Biochemist: The target is Cmr5, a CRISPR type III-B/RAMP module-associated protein from Thomasclavelia, or possibly one domain of it. The binder is a 93-residue minibinder.

Target: MNKKNVNAYITTAYDALKDSSMVENNKLTDNYKAQISAFGASIIMGNVKTAIAYFCKNKDKEVIMKVIYKTLKKGSDLKKITGADLFNDVVNETYSKDDVLEAAIAIKLAMNLFEDVEQNRVDE

Starting binder: SEEEKEEKKRIFKEILKKYIEILKELLEILEEQNEEEPDEEDEELIEKIEIAIDFLEDTKNDLPHFEDLEELEFILKQAKEFIKRVIRRIKNR

Backbone model:
Amino acid sequence: MNKKNVNAYITTAYDALKDSSMVENNKLTDNYKAQISAFGASIIMGNVKTAIAYFCKNKDKEVIMKVIYKTLKKGSDLKKITGADLFNDVVNETYSKDDVLEAAIAIKLAMNLFEDVEQNRVDE
Amino acid sequence: SEEEKEEKKRIFKEILKKYIEILKELLEILEEQNEEEPDEEDEELIEKIEIAIDFLEDTKNDLPHFEDLEELEFILKQAKEFIKRVIRRIKNR
Repeated sequence: MNKKNVNAYITTAYDALKDSSMVENNKLTDNYKAQISAFGASIIMGNVKTAIAYFCKNKDKEVIMKVIYKTLKKGSDLKKITGADLFNDVVNETYSKDDVLEAAIAIKLAMNLFEDVEQNRVDE
Repeated sequence: SEEEKEEKKRIFKEILKKYIEILKELLEILEEQNEEEPDEEDEELIEKIEIAIDFLEDTKNDLPHFEDLEELEFILKQAKEFIKRVIRRIKNR
């Protein structure tokens, strides 16, 4: 894992999150923080192709794959990309396992820049 | 049922906690081996184990937010296979 690449992705990750359905009114649900953590674990411990395929199973998980893809491919339009696009670009080796992992880490870091939707938390 | 879901989550949390503890023990062993006989591949594996532990700790702490038990089963399977690979590497040193 290359920390310089993670740092380079952070601004793009923030923009991708902001443009996605995962963030509304500058707020992000804890469910997506949990899911990006699970995805990161599955990549590092296992097979990136399998992890992407698994996360493309439903729309809740697929949006995470779209945000990762937009983070990797600056300028892509979230409305036009799919999780299959990420899968295919990993299969054809346009992006490596490390690229996907670095993007996922950058997204996880960028998530800290948004407020939590979980308004049931007692004010600290 | 919701009761069955919550019981399964509790079990998953305990298994996840156990896998994290195992990975921490394996990390210590691998670090000791690497201090005695440095190896670049093992240094990379050490970094991977550290990152995996961080992600698994976050997954464990965020378990109440998981809606999909199949996802948790997938993560546990990946962790189990990863642990097996680390053990195999340590033994083959």

Where do they meet?

Structural biologist: The binder's second and third helices lie against a mostly helical site centred on target residues 33 to 46. All structures and binding outcomes here are computed predictions, not measurements.

Biochemist: Trial 1 is E47D, in the binder's second helix, where the glutamate only grazes target M1.

Structural biologist: It ranks about level with the start, which remains the running best. The shorter aspartate has no steady contact, suggesting the glutamate contributes little.

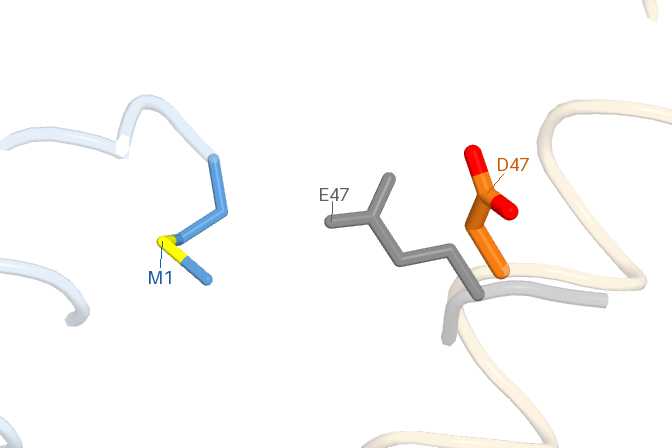
E47D near target M1, with the old side chain gray, the new one orange and target residues blue. Here and below, any dashes link polar atoms that lie close in one sampled model; a bond that most other predictions lack is treated as absent in the text.

Biochemist: Trial 2 combines F55L and E67K. Binder F55, in the second helix, rests against target S37, G40, A41, I105 and K108, while loop residue E67 has no regular partner.

Structural biologist: The pair outperforms the start in silico and becomes the running best. Leucine keeps those contacts except I105, and lysine forms a salt bridge with target D30. A smaller hydrophobe, the charge pairing or both could help.

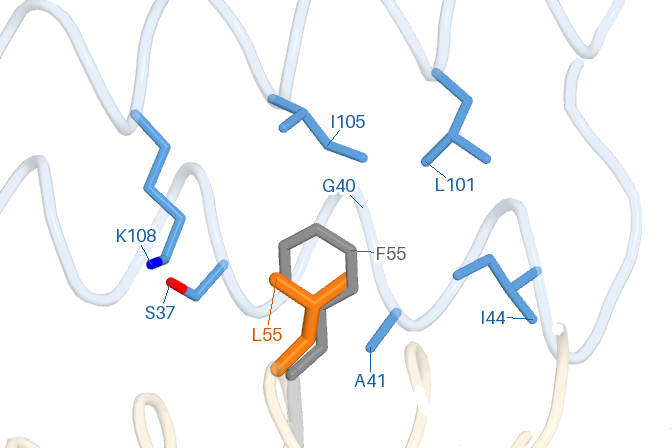
F55L with target S37, G40, A41, I105 and K108.

Biochemist: Trial 3 pairs L55E with Q78H. The leucine covers target S37, G40, A41 and K108; Q78, in the third helix, touches target M45.

Structural biologist: This ranks far lower, and both edits are dropped. The binder has no reliably predicted placement. Burying a charge where leucine sits may be costly, but histidine could share the blame.

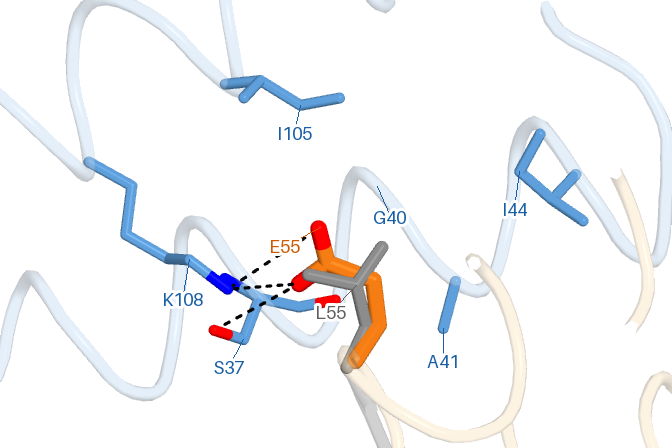
L55E with target S37, G40, A41 and K108.

Biochemist: Trial 4 is F74M, in the third helix. The ring contacts target S42, T50, A51 and Y54.

Structural biologist: Predicted binding is stronger, so M74 joins the running best. Methionine lies against Y54, and binder Q78 gains a hydrogen bond to target S42. Removing the ring plausibly gives the glutamine room.

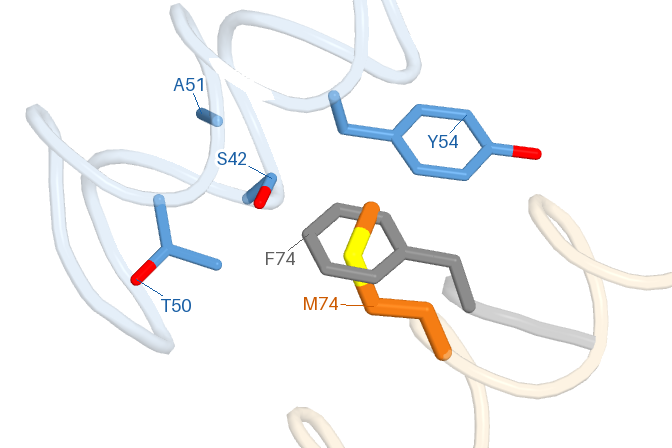
F74M with target S42, T50, A51 and Y54.

Biochemist: What about Q78S in trial 5? Besides that hydrogen bond, the glutamine nestles against target S42, M45 and G46.

Structural biologist: It underperforms badly in silico, so Q78 stays. Serine retains only M45 and is probably too short to fill the space or reach S42.

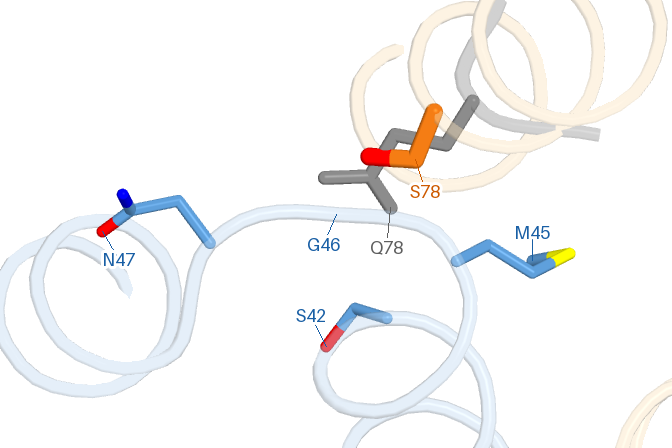
Q78S with target S42, M45 and G46.

Biochemist: Trial 6, E70K, reverses a third-helix charge that forms a salt bridge with target K57.

Structural biologist: The ranking hardly moves, and the edit is not kept. Lysine merely brushes target Y54. The bridge seems dispensable, perhaps because water competes for both charges.

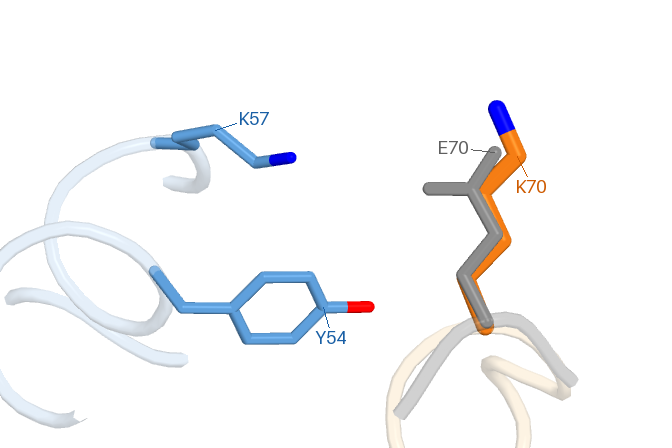
E70K with target Y54 and K57.

Biochemist: Trial 7 puts E47D and E70K together, replacing the glutamates beside target M1 and K57.

Structural biologist: Predicted binding is essentially unchanged, as is the running best. Aspartate now hydrogen-bonds to the M1 backbone and lysine again skims Y54, but neither contact appears to matter much.

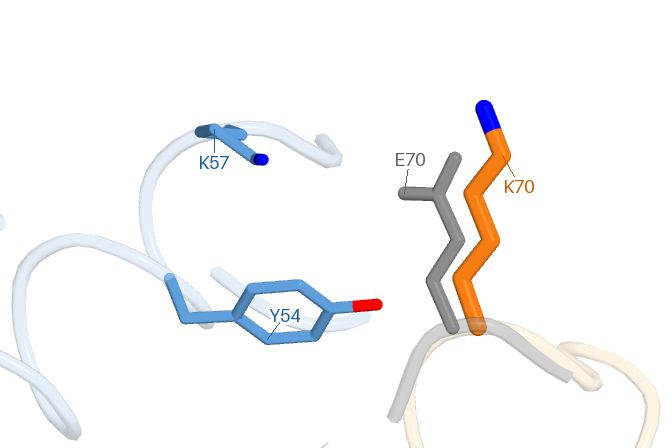
E70K with target Y54 and K57.

Biochemist: Trial 8 brings K48N and I75V. In the second helix, K48 sits near the like charge of target K97; in the third, I75 contacts target A38 and S42.

Structural biologist: The design ranks higher, and both edits carry forward. Asparagine settles against target I44, while valine keeps A38 and leaves S42. Less repulsion or less crowding could explain the gain, though neither edit is isolated.

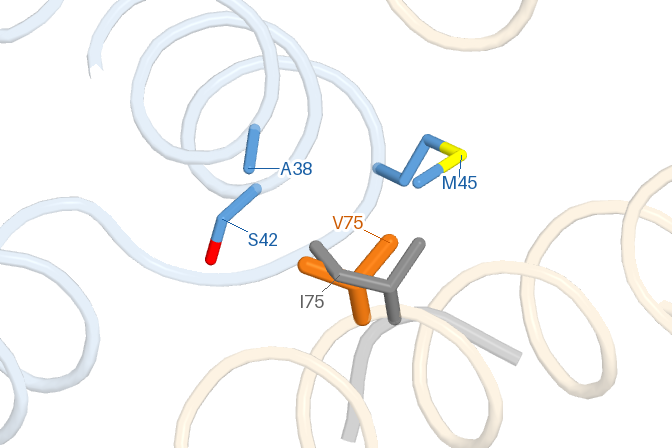
I75V with target A38, S42 and M45.

Biochemist: Trial 9 is A79Y, at a third-helix alanine touching target M45.

Structural biologist: Predicted binding is much weaker, so alanine stays. Tyrosine still touches M45, but binder N48 loses target I44. The ring may be too bulky for the helices to sit close.

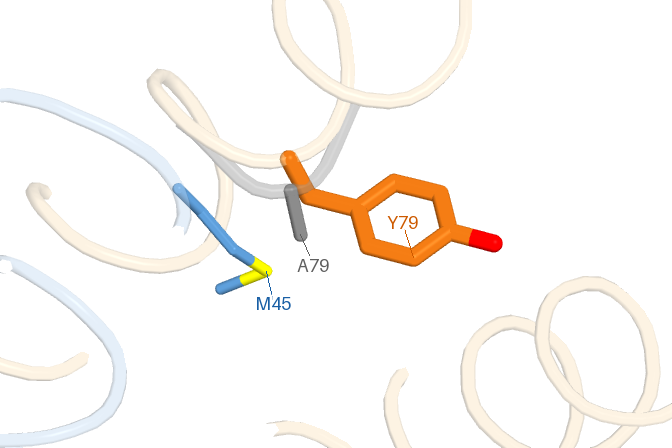
A79Y with target M45.

Biochemist: Trial 10 combines N48V and E71D. N48 leans on target I44, and E71, in the third helix, on target F55 and K61.

Structural biologist: It ranks lower than the running best and is set aside. Valine keeps I44; aspartate gains hydrogen bonds to target Q35 and Y54 and a salt bridge with K61. Meanwhile binder L55 loses target S37 and K108, and binder L56 loses target A41. That disturbed packing may outweigh the new bonds, whichever edit causes it.

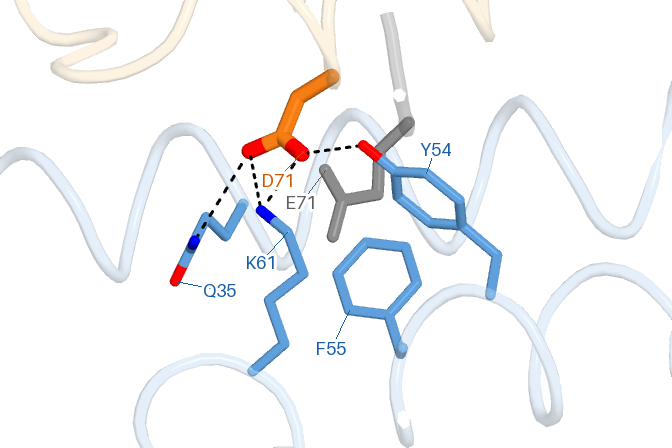
E71D with target Q35, Y54, F55 and K61.

Biochemist: Trial 11 has N48V, beside target I44 again, with Q78Y, replacing the glutamine bonded to target S42.

Structural biologist: This underperforms by a wide margin in silico, and neither edit is retained. Valine holds I44, and tyrosine covers target S42, M45 and G46 without the hydrogen bond. Losing that bond would fit the serine result, although N48V may contribute.

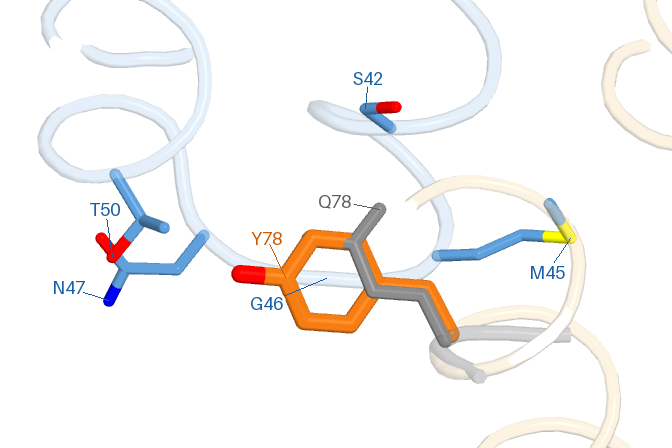
Q78Y with target S42, M45 and G46.

Biochemist: Trial 12 restores both phenylalanines with L55F and M74F. The leucine contacts target S37, G40, A41 and K108, and the methionine target A51 and Y54.

Structural biologist: It ranks far lower, so L55 and M74 remain. Binder F55 additionally reaches target L101 and I105, but binder F74 touches target S42, and Q78 loses its hydrogen bond there. That supports the crowding explanation from trial 4, without separating the two rings' effects.

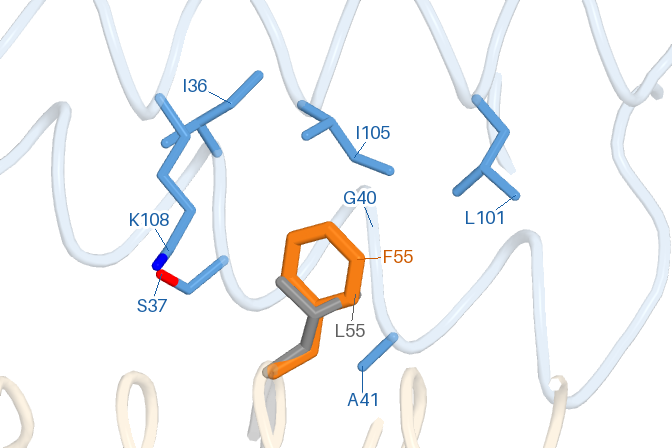
L55F with target S37, G40, A41, L101, I105 and K108.

Biochemist: In trial 13, E71K swaps the charge lying against target F55 and K61.

Structural biologist: It ranks about the same, and glutamate is retained. Lysine keeps both contacts and adds target Y54. Side-chain length may matter more than charge here, which would also fit the aspartate trial.

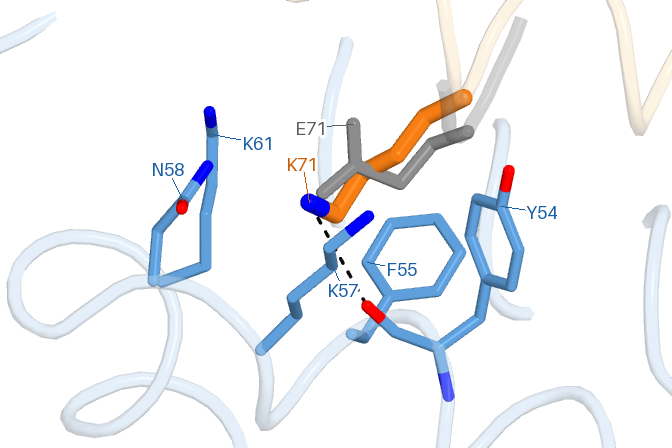
E71K with target Y54, F55 and K61.

Biochemist: Trial 14 is E47W, at the glutamate that grazes target M1.

Structural biologist: Predicted binding is far weaker, and the edit is discarded. Tryptophan does rest on M1, so the contacts don't explain the drop.

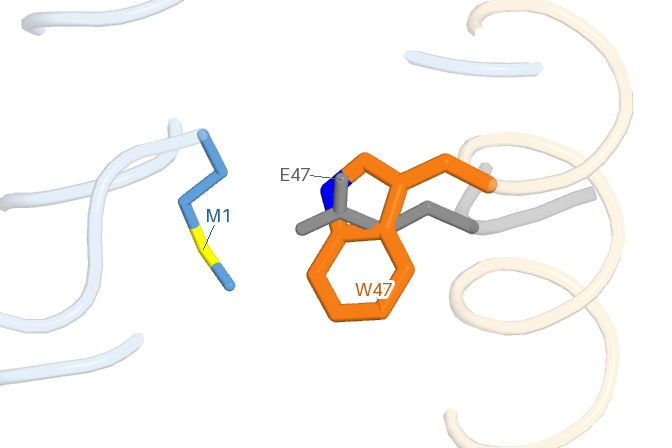
E47W with target M1.

Biochemist: Trial 15 is L56I, in the second helix. This leucine touches target A41 and M45.

Structural biologist: The variant underperforms in silico, leaving leucine in place. Isoleucine keeps M45 but loses A41, probably because branching nearer the backbone changes its reach.

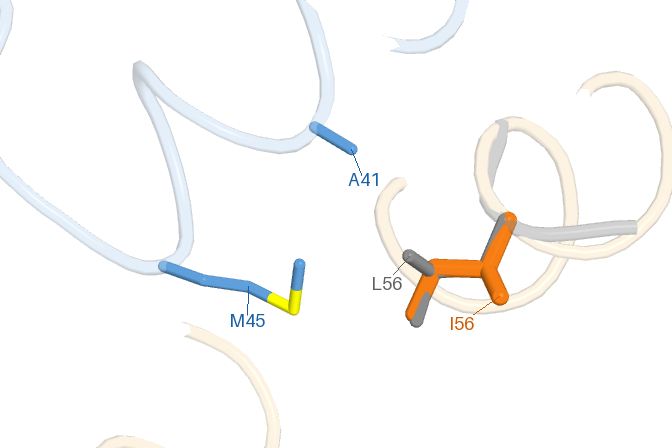
L56I with target A41 and M45.

Biochemist: Trial 16 is T59V, also in the second helix. The threonine hydrogen-bonds to the backbone of target A38.

Structural biologist: It ranks far higher and becomes the running best. Valine fits against target S37 and A38, and binder D58 gains a hydrogen bond to S37. A methyl replacing the hydroxyl probably suits this enclosed spot, since burying a hydroxyl costs its bonds to water.

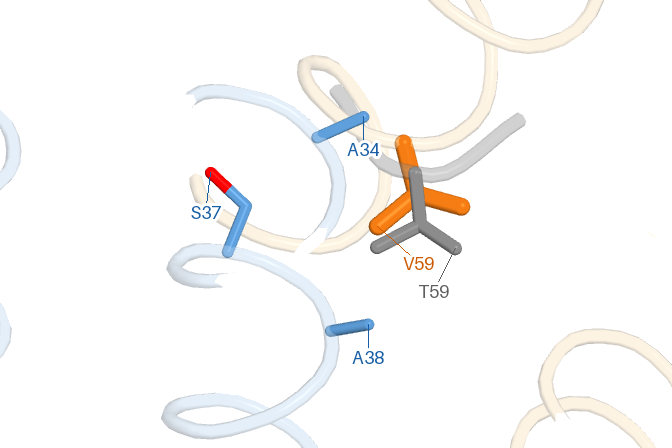
T59V with target A34, S37 and A38.

Biochemist: Which design is best overall?

Structural biologist: The one from trial 16, carrying K48N, F55L, T59V, E67K, F74M and I75V. It ranks far above the start, and its interface is confidently predicted.

Final binder: SEEEKEEKKRIFKEILKKYIEILKELLEILEEQNEEEPDEEDEELIENIEIAIDLLEDVKNDLPHFKDLEELEMVLKQAKEFIKRVIRRIKNR

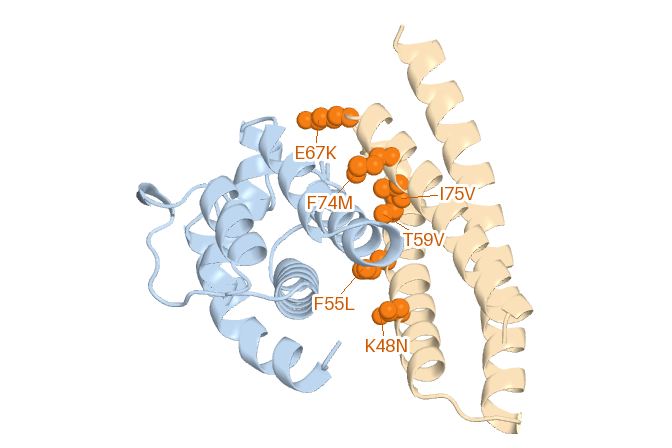
The final complex, with the target pale blue, the binder pale orange and side chains that differ from the start as orange spheres.

Biochemist: So what does this target want from a binder?

Structural biologist: The predictions favor modest hydrophobic side chains against the target helix from S37 to M45: leucine at binder positions 55 and 56, valine at 59 and a small alanine at 79. They also favor methionine at 74 against target Y54, leaving room for glutamine at 78 to bond with target S42. Lysine at 67 opposite target D30, neutral asparagine at 48 and valine at 75 look compatible, but each appears to help only in a paired edit, so its own contribution is unknown. Binder positions 70 and 71 tolerate charge reversal. The predictions argue against aromatic rings at 47, 74 and 79, isoleucine at 56 and shortening Q78, and, less certainly, against a charge at 55 or a ring at 55 or 78.